# Side-chain swaps in an antibody against TonB

The target is the energy transducer TonB from Gluconobacter.

Target sequence: MKYPKNLLLRQVQDRVSLACQVDPTGHAHGCHITDGRYMEFNQTALVFVEHAIFNPALQNGHPVKDDHYTLHINFRVK

Starting antibody Fv, with heavy (HC) and light (LC) chains each numbered sequentially: VH: QVQLVQSGAEVKKPGSSVKVSCKASGGNFSTSSISWVRQAPGQGLEWMGSIIPLLERANYAQKFQGRVTITADESTSTAYMELSSLRSEDTAVYYCARTYRNRFTHWGQGTLVTVSS VL: DIQMTQSPSSVSASVGDRVTITCRASQGVILMLNWYQQKPGKAPKLLIYAASKLQSGVPSRFSGSGSGTDFTLTISSLQPEDFATYYCQQFYRGFTFGQGTKVEIK

This is the structural model for those sequences.
């Protein structure tokens, strides 16, 4: 995942936290930032999650909606 | 009103490379996913790879890893697919498509690439 | 890679017939499967997404069902404009299309 250039040059790191709904097809909806210090990291994380596929929650072997899916994305300078 | 317009047909010799362009209009190019899918004459559809321009990260089908390069230019809203070391079996129509939630919702008109010896 | 196998390879049917096409994945894909229609000389058109959801603007005679490894596309009453080749496509890991099913009108 691309590191925003100006933040890479400054060697800035962060952990972005998001809350989403994951539908039975594995797609995230209604994602919002719950913790994140930099707009550039937050935008990158939101775009990444929007295109990602997740394993949906299962109830009795059937995929169901998960209204309270939380996740974290780390931006680290190696 | 998403539209994808591809570059014109090409005739190439074996061992050469081809670079096909895909200019997008409508929607948000930088945050969308643009995919490349090819179809040999009389054959089925084959996904080659995808890019999300903002992330500058391409994802490739294993079959094409090492031969295909997918790039994007945000300033011109144009995606590119370059296929190297061309062989006769690479003769196909090459499509770009916008991917929305892992479905190919909008397609370019296709670009015929003919590889002849 | 996840292989997608369609049956039959082709079918001849009359206007008004019910046509059923199947798609089998080499491993489970949950509901992560789409269906496309392609007419000669044209780009594919999305019909069904997520196994059973009808894309906007697609006639209701098209329906999809299934989960896991076995999926079905049904055309309840075949129309002359439904002459085309149909492809399934999984999105569980990368993208893989089935080899296609050609529907011919008698």
């Amino acid at each position: 995942m691309k590191y925003p250039k100006n933040l890479l040059l400054r060697q800035v790191q962060d952990r972005v936290s998001l809350a989403c709904q994951v539908d039975p097809t594995g797609h995230a909806h209604g994602c919002h930032i719950t913790d994140g210090r930099y707009m550039e990291f937050n935008q990158t994380a939101l775009v990444f999650v929007e295109h990602a596929i997740f394993n949906p929650a299962l109830q009795n072997g059937h995929p169901v909606k998960d209204d309270h899916y939380t996740l974290h994305i780390n931006f680290r300078v190696k | 009103q998403v539209q994808l317009v591809q570059s014109g047909a090409e005739v190439k010799k074996p061992g050469s490379s081809v670079k096909v362009s895909c200019k997008a209009s409508g929607g948000n190019f930088s945050t969308s996913s643009i995919s490349w899918v090819r179809q040999a004459p009389g054959q089925g559809l084959e996904w080659m790879g995808s890019i999300i321009p903002l992330l500058e990260r391409a994802n490739y089908a294993q079959k094409f890893q090492g031969r295909v390069t997918i790039t994007a230019d945000e300033s011109t809203s144009t995606a590119y697919m370059e296929l190297s070391s061309l062989r006769s079996e690479d003769t196909a129509v090459y499509y770009c498509a916008r991917t929305y939630r892992n479905r190919f919702t909008h397609w370019g008109q296709g670009t015929l690439v003919t590889v002849s010896s | 890679d996840i292989q997608m196998t369609q049956s039959p390879s082709s079918v001849s049917a009359s206007v008004g017939d019910r046509v059923t096409i199947t798609c089998r994945a080499s491993q489970g894909v949950i509901l992560m499967l789409n269906w496309y229609q392609q007419k000669p000389g044209k780009a594919p058109k999305l019909l069904i997404y997520a196994a059973s959801k009808l894309q906007s603007g697609v006639p209701s005679r098209f329906s999809g069902s299934g989960s896991g490894t076995d999926f079905t596309l049904t055309i309840s009453s075949l129309q002359p404009e439904d002459f085309a080749t149909y492809y399934c496509q999984q999105f569980y890991r990368g993208f893989t299309f089935g080899q296609g099913t050609k529907v011919e009108i008698k």

All structures and changes in binding described here are computed predictions, unconfirmed by measurement.

## HC E56L

Would you rate HC E56L as positive, negative or null for predicted affinity? Null, most likely, so the starting design remains the reference, the best design so far.

In CDR-H2, HC E56 lies against target K2 and forms a salt bridge with it. Leucine keeps the packing but has no charge, which suggests that the bridge adds little.

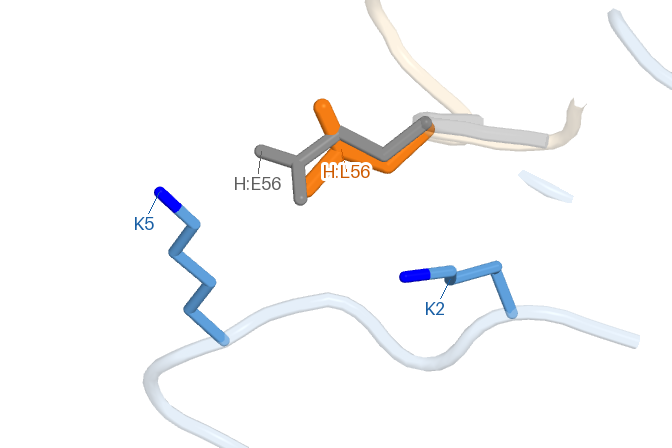
HC E56L beside target K2 and K5, with the old side chain gray, the new one orange and target residues blue. Each close-up shows one of several predicted models, with close polar atoms joined by dashes; some don't hold up in repeat predictions, and the text doesn't count them.

## HC R57L

Hypothetically, would HC R57L make the antibody worse or better at binding? Better, by prediction, and this variant becomes the reference.

Arginine at this CDR-H2 position only grazes target M1. Leucine settles against F48 in the target helix, while HC L55 gains contact with M1. A nonpolar side chain probably suits this greasy patch better than a charged one.

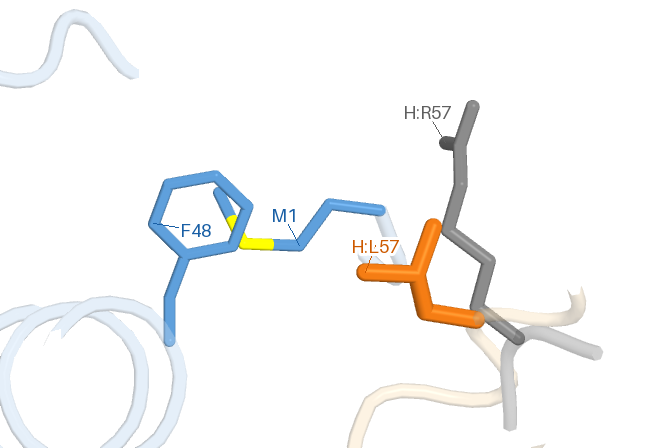
HC R57L with target M1 and F48.

## HC I52L

Is binding expected to get worse or better with HC I52L? Much worse, and the swap is dropped.

HC I52, in CDR-H2, rests on target H51. With leucine, the antibody has no reliable modelled pose, so no new contacts can be described. The two residues are isomers, which hints that isoleucine's branch near the backbone matters here.

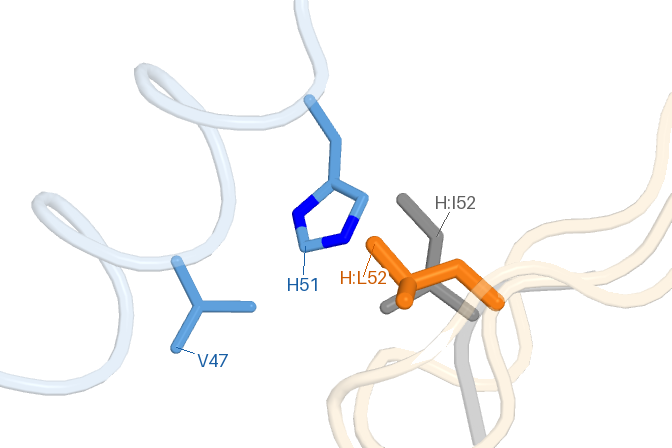
HC I52L with target V47 and H51.

## HC N102S

In your opinion, does HC N102S push predicted affinity up or down? Up, making this the new reference.

Both asparagine and serine at this CDR-H3 position hydrogen-bond to target H27. With serine, HC R101 gains packing on target H29, LC F91 trades target I53 for T25, LC M32 leaves I53 and LC A50 leaves T25. The shorter side chain may let the surrounding loops seat better while preserving the bond.

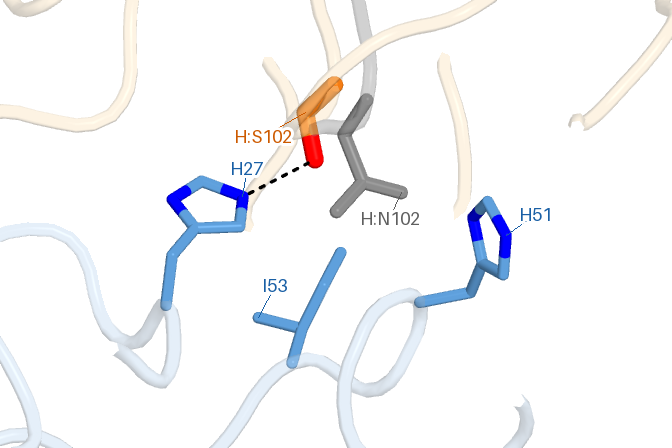
HC N102S with target H27, H51 and I53.

## HC L55I/R103K

Is HC L55I/R103K positive, negative or null for computed affinity? Positive, most likely, and both swaps enter the reference.

Like leucine, HC I55 packs against target M1, T44, V47 and F48, and its backbone hydrogen-bonds to that of K2. Neither arginine nor lysine at HC 103, in CDR-H3, holds a lasting contact, and HC L54 loses target V47. These contacts do not explain the gain, and neither swap can take the credit alone.

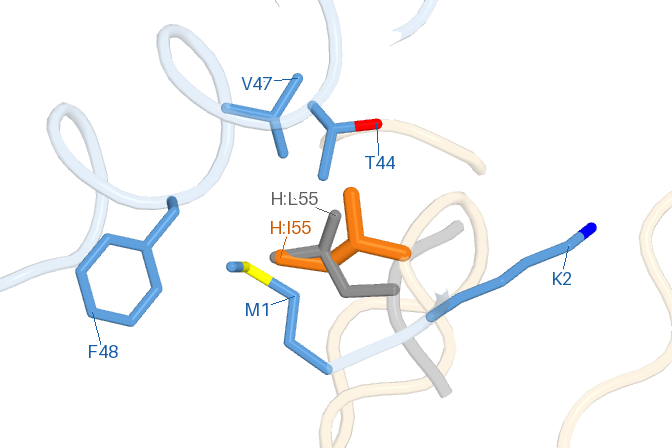
HC L55I with target M1, K2, T44, V47 and F48.

## LC Y92S

Would LC Y92S make the modelled binding worse or better? Neither, so the reference keeps tyrosine.

This CDR-L3 ring only brushes target N55, and serine makes no consistent contact. The ring appears to contribute little at this edge of the interface.

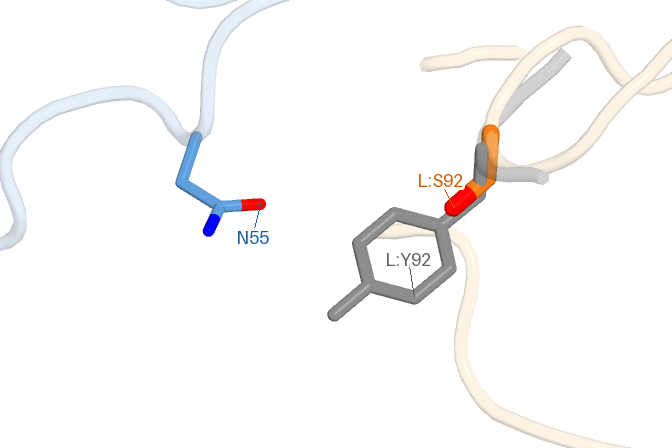
LC Y92S with target N55.

## HC L57V/R101S

Can you tell whether predicted binding gets worse or better with HC L57V/R101S? Far worse, most likely, and neither swap is kept.

HC R101, in CDR-H3, packs on target H27 and H29, hydrogen-bonds to the backbone of A28 and forms a salt bridge with E50. Serine retains only the H27 packing and a backbone hydrogen bond to that residue. Meanwhile, HC V57 still touches target M1 but no longer reaches F48, and HC I55 loses M1. Shortening either side chain could account for the decline.

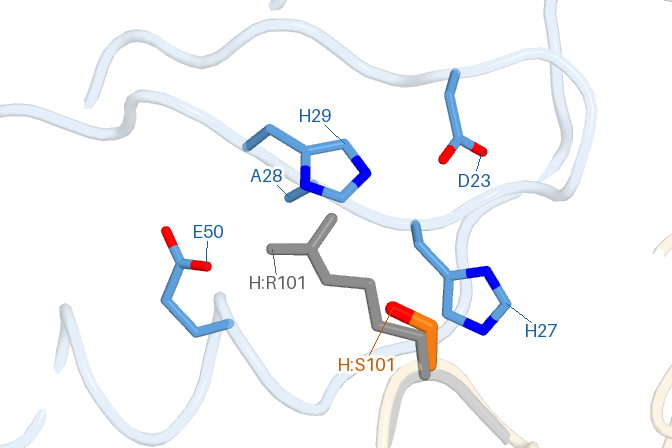
HC R101S with target D23, H27, A28, H29 and E50.

## HC S102G

Which way would you expect HC S102G to push affinity? Down, according to the prediction, so serine stays.

Glycine has no hydroxyl to bond with target H27 and only skims H27 and I53. HC S33 gains packing on target H51, and LC F91 on I53, but these apparently cannot make up for the lost bond. Glycine may also loosen the loop.

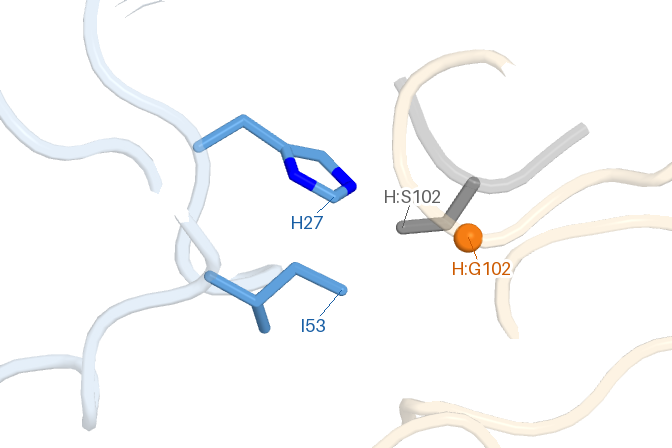
HC S102G with target H27 and I53.

## HC S102E

How would you rate HC S102E for predicted affinity: positive, negative or null? Strongly negative, leaving the reference unchanged.

Glutamate keeps the hydrogen bond to target H27 and adds packing there. HC R101 loses target H29 but bonds to the backbone of E50, and LC M32 gains target I53 and P56. Evidently the H27 bond is not enough, and the extra length or negative charge may fit poorly.

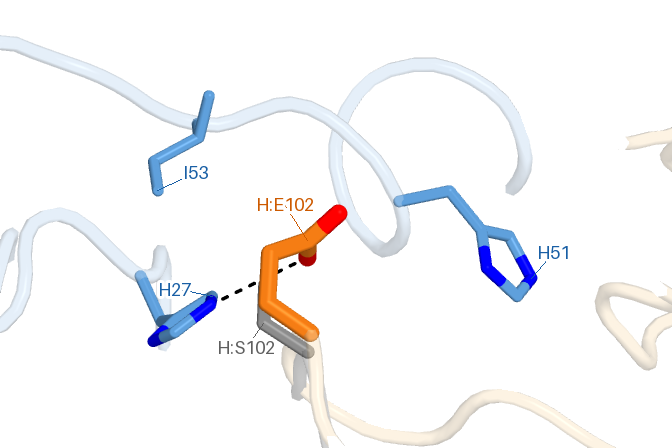
HC S102E with target H27, H51 and I53.

## HC L54S

Hypothetically, would HC L54S make this a worse binder or a better one? Neither, by prediction, and leucine is retained.

HC L54 leans on Q43 in the target helix, whereas serine only grazes target K2 and V47. The salt bridge from HC E56 to K2 also disappears. Both contacts seem dispensable, in keeping with HC E56L.

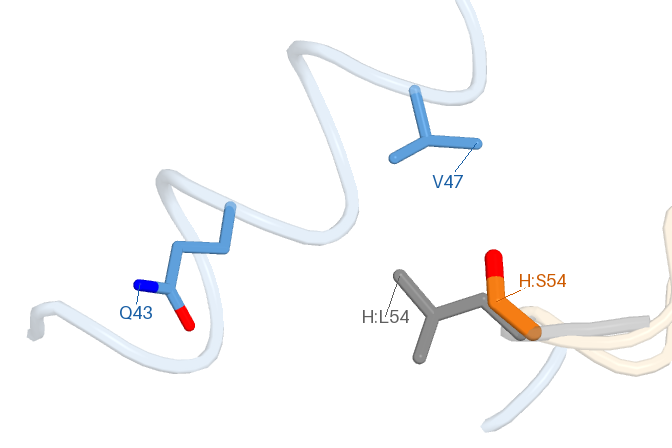
HC L54S with target Q43 and V47.

## HC I55S/LC L31M

Does computed binding get worse or better with the HC I55S/LC L31M variant? Much worse, most likely, so both swaps are discarded.

HC S55 preserves the backbone bond to target K2 but gives up the packing on M1, T44, V47 and F48. In CDR-L1, methionine loses leucine's contact with target P63. LC F91 also leaves target T25, while HC S33 and L54 pick up target H51 and V47, respectively. Vacating the nonpolar patch is a plausible cause, though the LC swap may contribute.

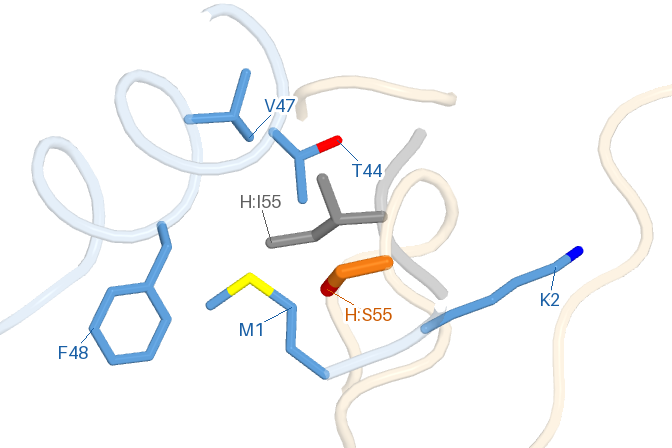
HC I55S with target M1, K2, T44, V47 and F48.

## LC F91N

What is your view on whether LC F91N moves predicted affinity up or down? Down, and the reference stands.

The CDR-L3 phenylalanine lies against target T25 and H27. Asparagine loses both and makes only a glancing contact with target I53, on which LC M32 now packs. A smaller, polar amide probably cannot replace the ring's broad surface.

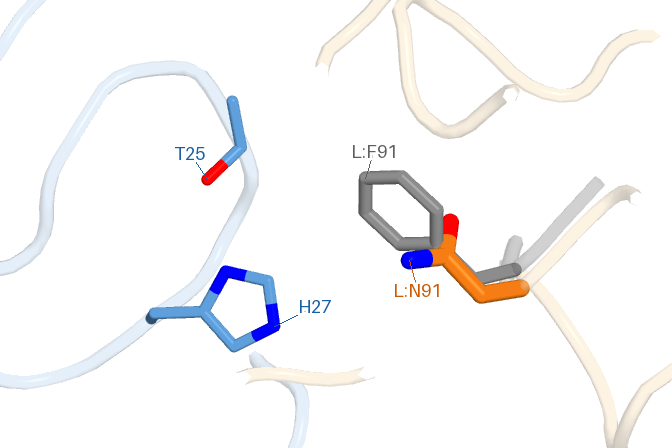
LC F91N with target T25 and H27.

## HC S102P

Would you call HC S102P positive, negative or null for modelled affinity? Strongly negative, so serine stays again.

Proline packs against target H27 but loses serine's hydrogen bond, and LC M32 gains target I53. The decline is steeper than with glycine, perhaps because proline's ring also constrains the CDR-H3 backbone.

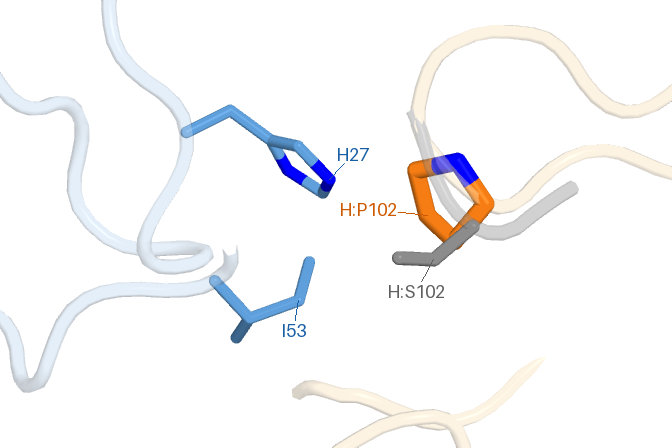
HC S102P with target H27 and I53.

## HC S33G/I52P

Would HC S33G/I52P be expected to make binding worse or better? Far worse, and neither swap is carried forward.

In the reference, HC I52 packs on target H51, which HC S33 in CDR-H1 lightly touches. The variant cannot be placed on the target with confidence. Both swaps alter backbone flexibility and could disturb the loops around H51, but their effects cannot be separated.

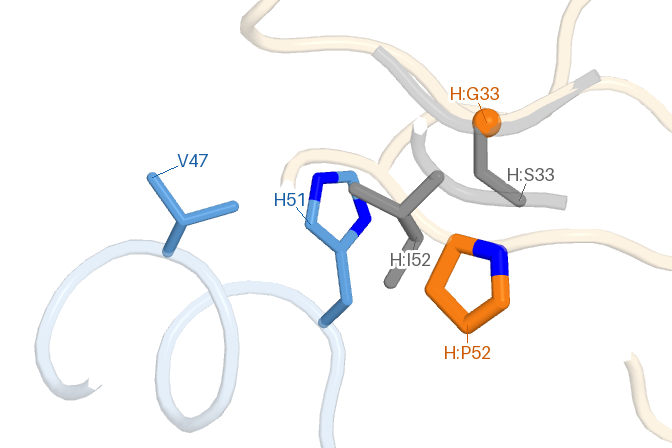
HC S33G/I52P laid onto the earlier design's pose, with target V47 and H51.

## HC I55V

Can you say whether predicted binding gets worse or better with HC I55V? Worse, most likely, so isoleucine remains.

Valine, one carbon smaller, keeps target M1, V47, F48 and the K2 backbone bond but loses T44. New contacts do not rescue it: HC S33 with target H51, HC L54 with V47, and a salt bridge from HC E74 to K2. Isoleucine seems to fill this site more completely.

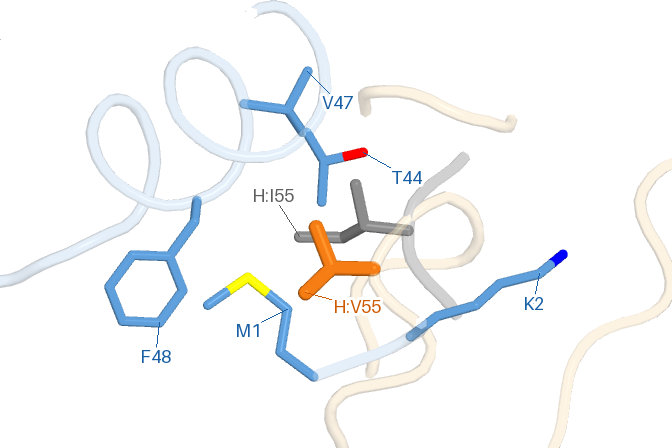
HC I55V with target M1, K2, T44, V47 and F48.

## LC F91S

Do you think LC F91S pushes computed affinity up or down? Down, and phenylalanine is kept.

Like asparagine, serine gives up target T25 and H27 and only brushes I53, while LC M32 gains packing on I53. The repeated pattern suggests that this position needs bulk or nonpolar surface.

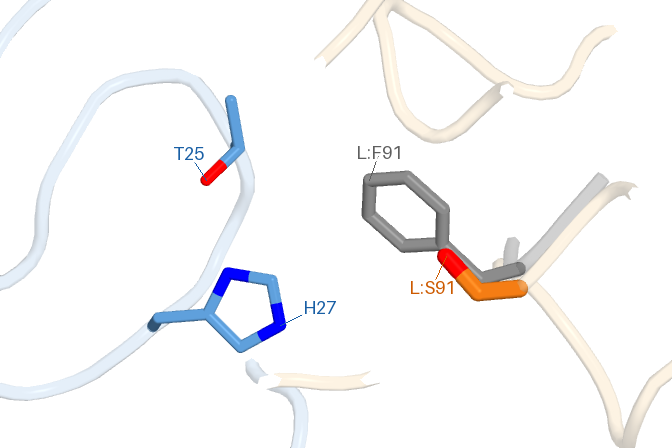
LC F91S with target T25 and H27.

## HC T99V/LC Y92R

Does HC T99V/LC Y92R rate as positive, negative or null for predicted affinity? Positive, most likely, and the pair joins the reference.

Neither threonine nor valine at HC 99, in CDR-H3, touches the target consistently. LC R92 grazes target N55, as tyrosine does, and also I53. Such faint contacts leave the gain unexplained, and it cannot be assigned to either swap.

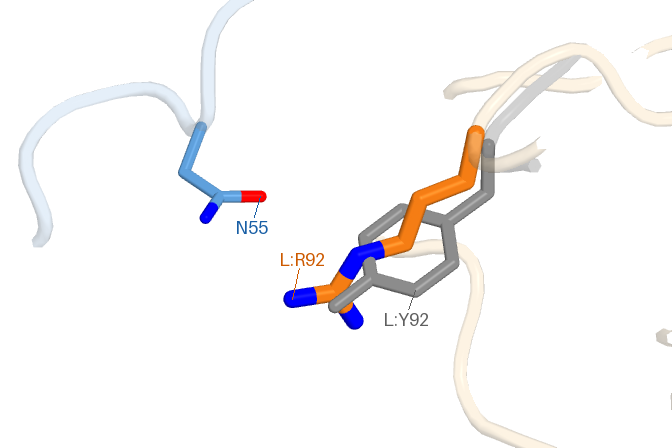
LC Y92R with target N55.

## HC I52L/I55F

Hypothetically, would HC I52L/I55F leave the antibody worse or better at binding? Much worse, by prediction, so the reference is unchanged.

HC L52 still rests on target H51. HC F55 keeps target T44, V47 and F48 and packs on K2, but loses M1 and the K2 backbone bond. HC L54 shifts from target Q43 to V47, while HC E56 and L57 lose their packing on K2 and M1, respectively. The ring may crowd the loop, but HC I52L alone is already very unfavorable, so phenylalanine's share is uncertain.

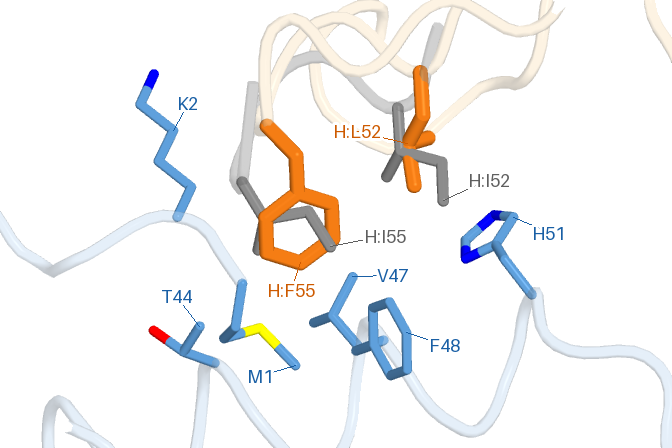
HC I52L/I55F with target M1, K2, T44, V47, F48 and H51.

## What the predictions favor

The best design carries HC L55I/R57L/T99V/N102S/R103K and LC Y92R. It has a confidently modelled interface and is predicted to bind far better than the starting antibody.

Final sequence: VH: QVQLVQSGAEVKKPGSSVKVSCKASGGNFSTSSISWVRQAPGQGLEWMGSIIPLIELANYAQKFQGRVTITADESTSTAYMELSSLRSEDTAVYYCARVYRSKFTHWGQGTLVTVSS VL: DIQMTQSPSSVSASVGDRVTITCRASQGVILMLNWYQQKPGKAPKLLIYAASKLQSGVPSRFSGSGSGTDFTLTISSLQPEDFATYYCQQFRRGFTFGQGTKVEIK

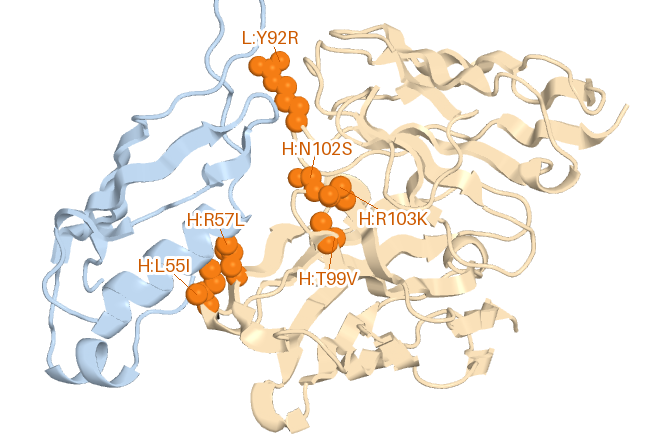
The final complex, with the target pale blue, the antibody pale orange and side chains that differ from the start as orange spheres.

Around target M1, T44, V47 and F48, the predictions favor medium-sized aliphatic side chains: isoleucine at HC 55 and leucine at HC 57. Target H51 is met by the backbone of HC T31 and by isoleucine at HC 52, where even leucine fares badly.

Around target H27, they favor a small hydrogen-bonding serine at HC 102 and a large nonpolar ring at LC 91. Arginine at HC 101 reaches target H27, A28, H29 and E50, and looks worth keeping, although it is never swapped alone. LC I30 and L31 add nonpolar contact with target P63, and LC I30 also with P56.

HC 54, HC 56 and LC 92 appear more tolerant. The swaps to avoid, on these predictions, are leucine at HC 52, smaller side chains at HC 55, small polar ones at LC 91, and glycine, glutamate or proline at HC 102.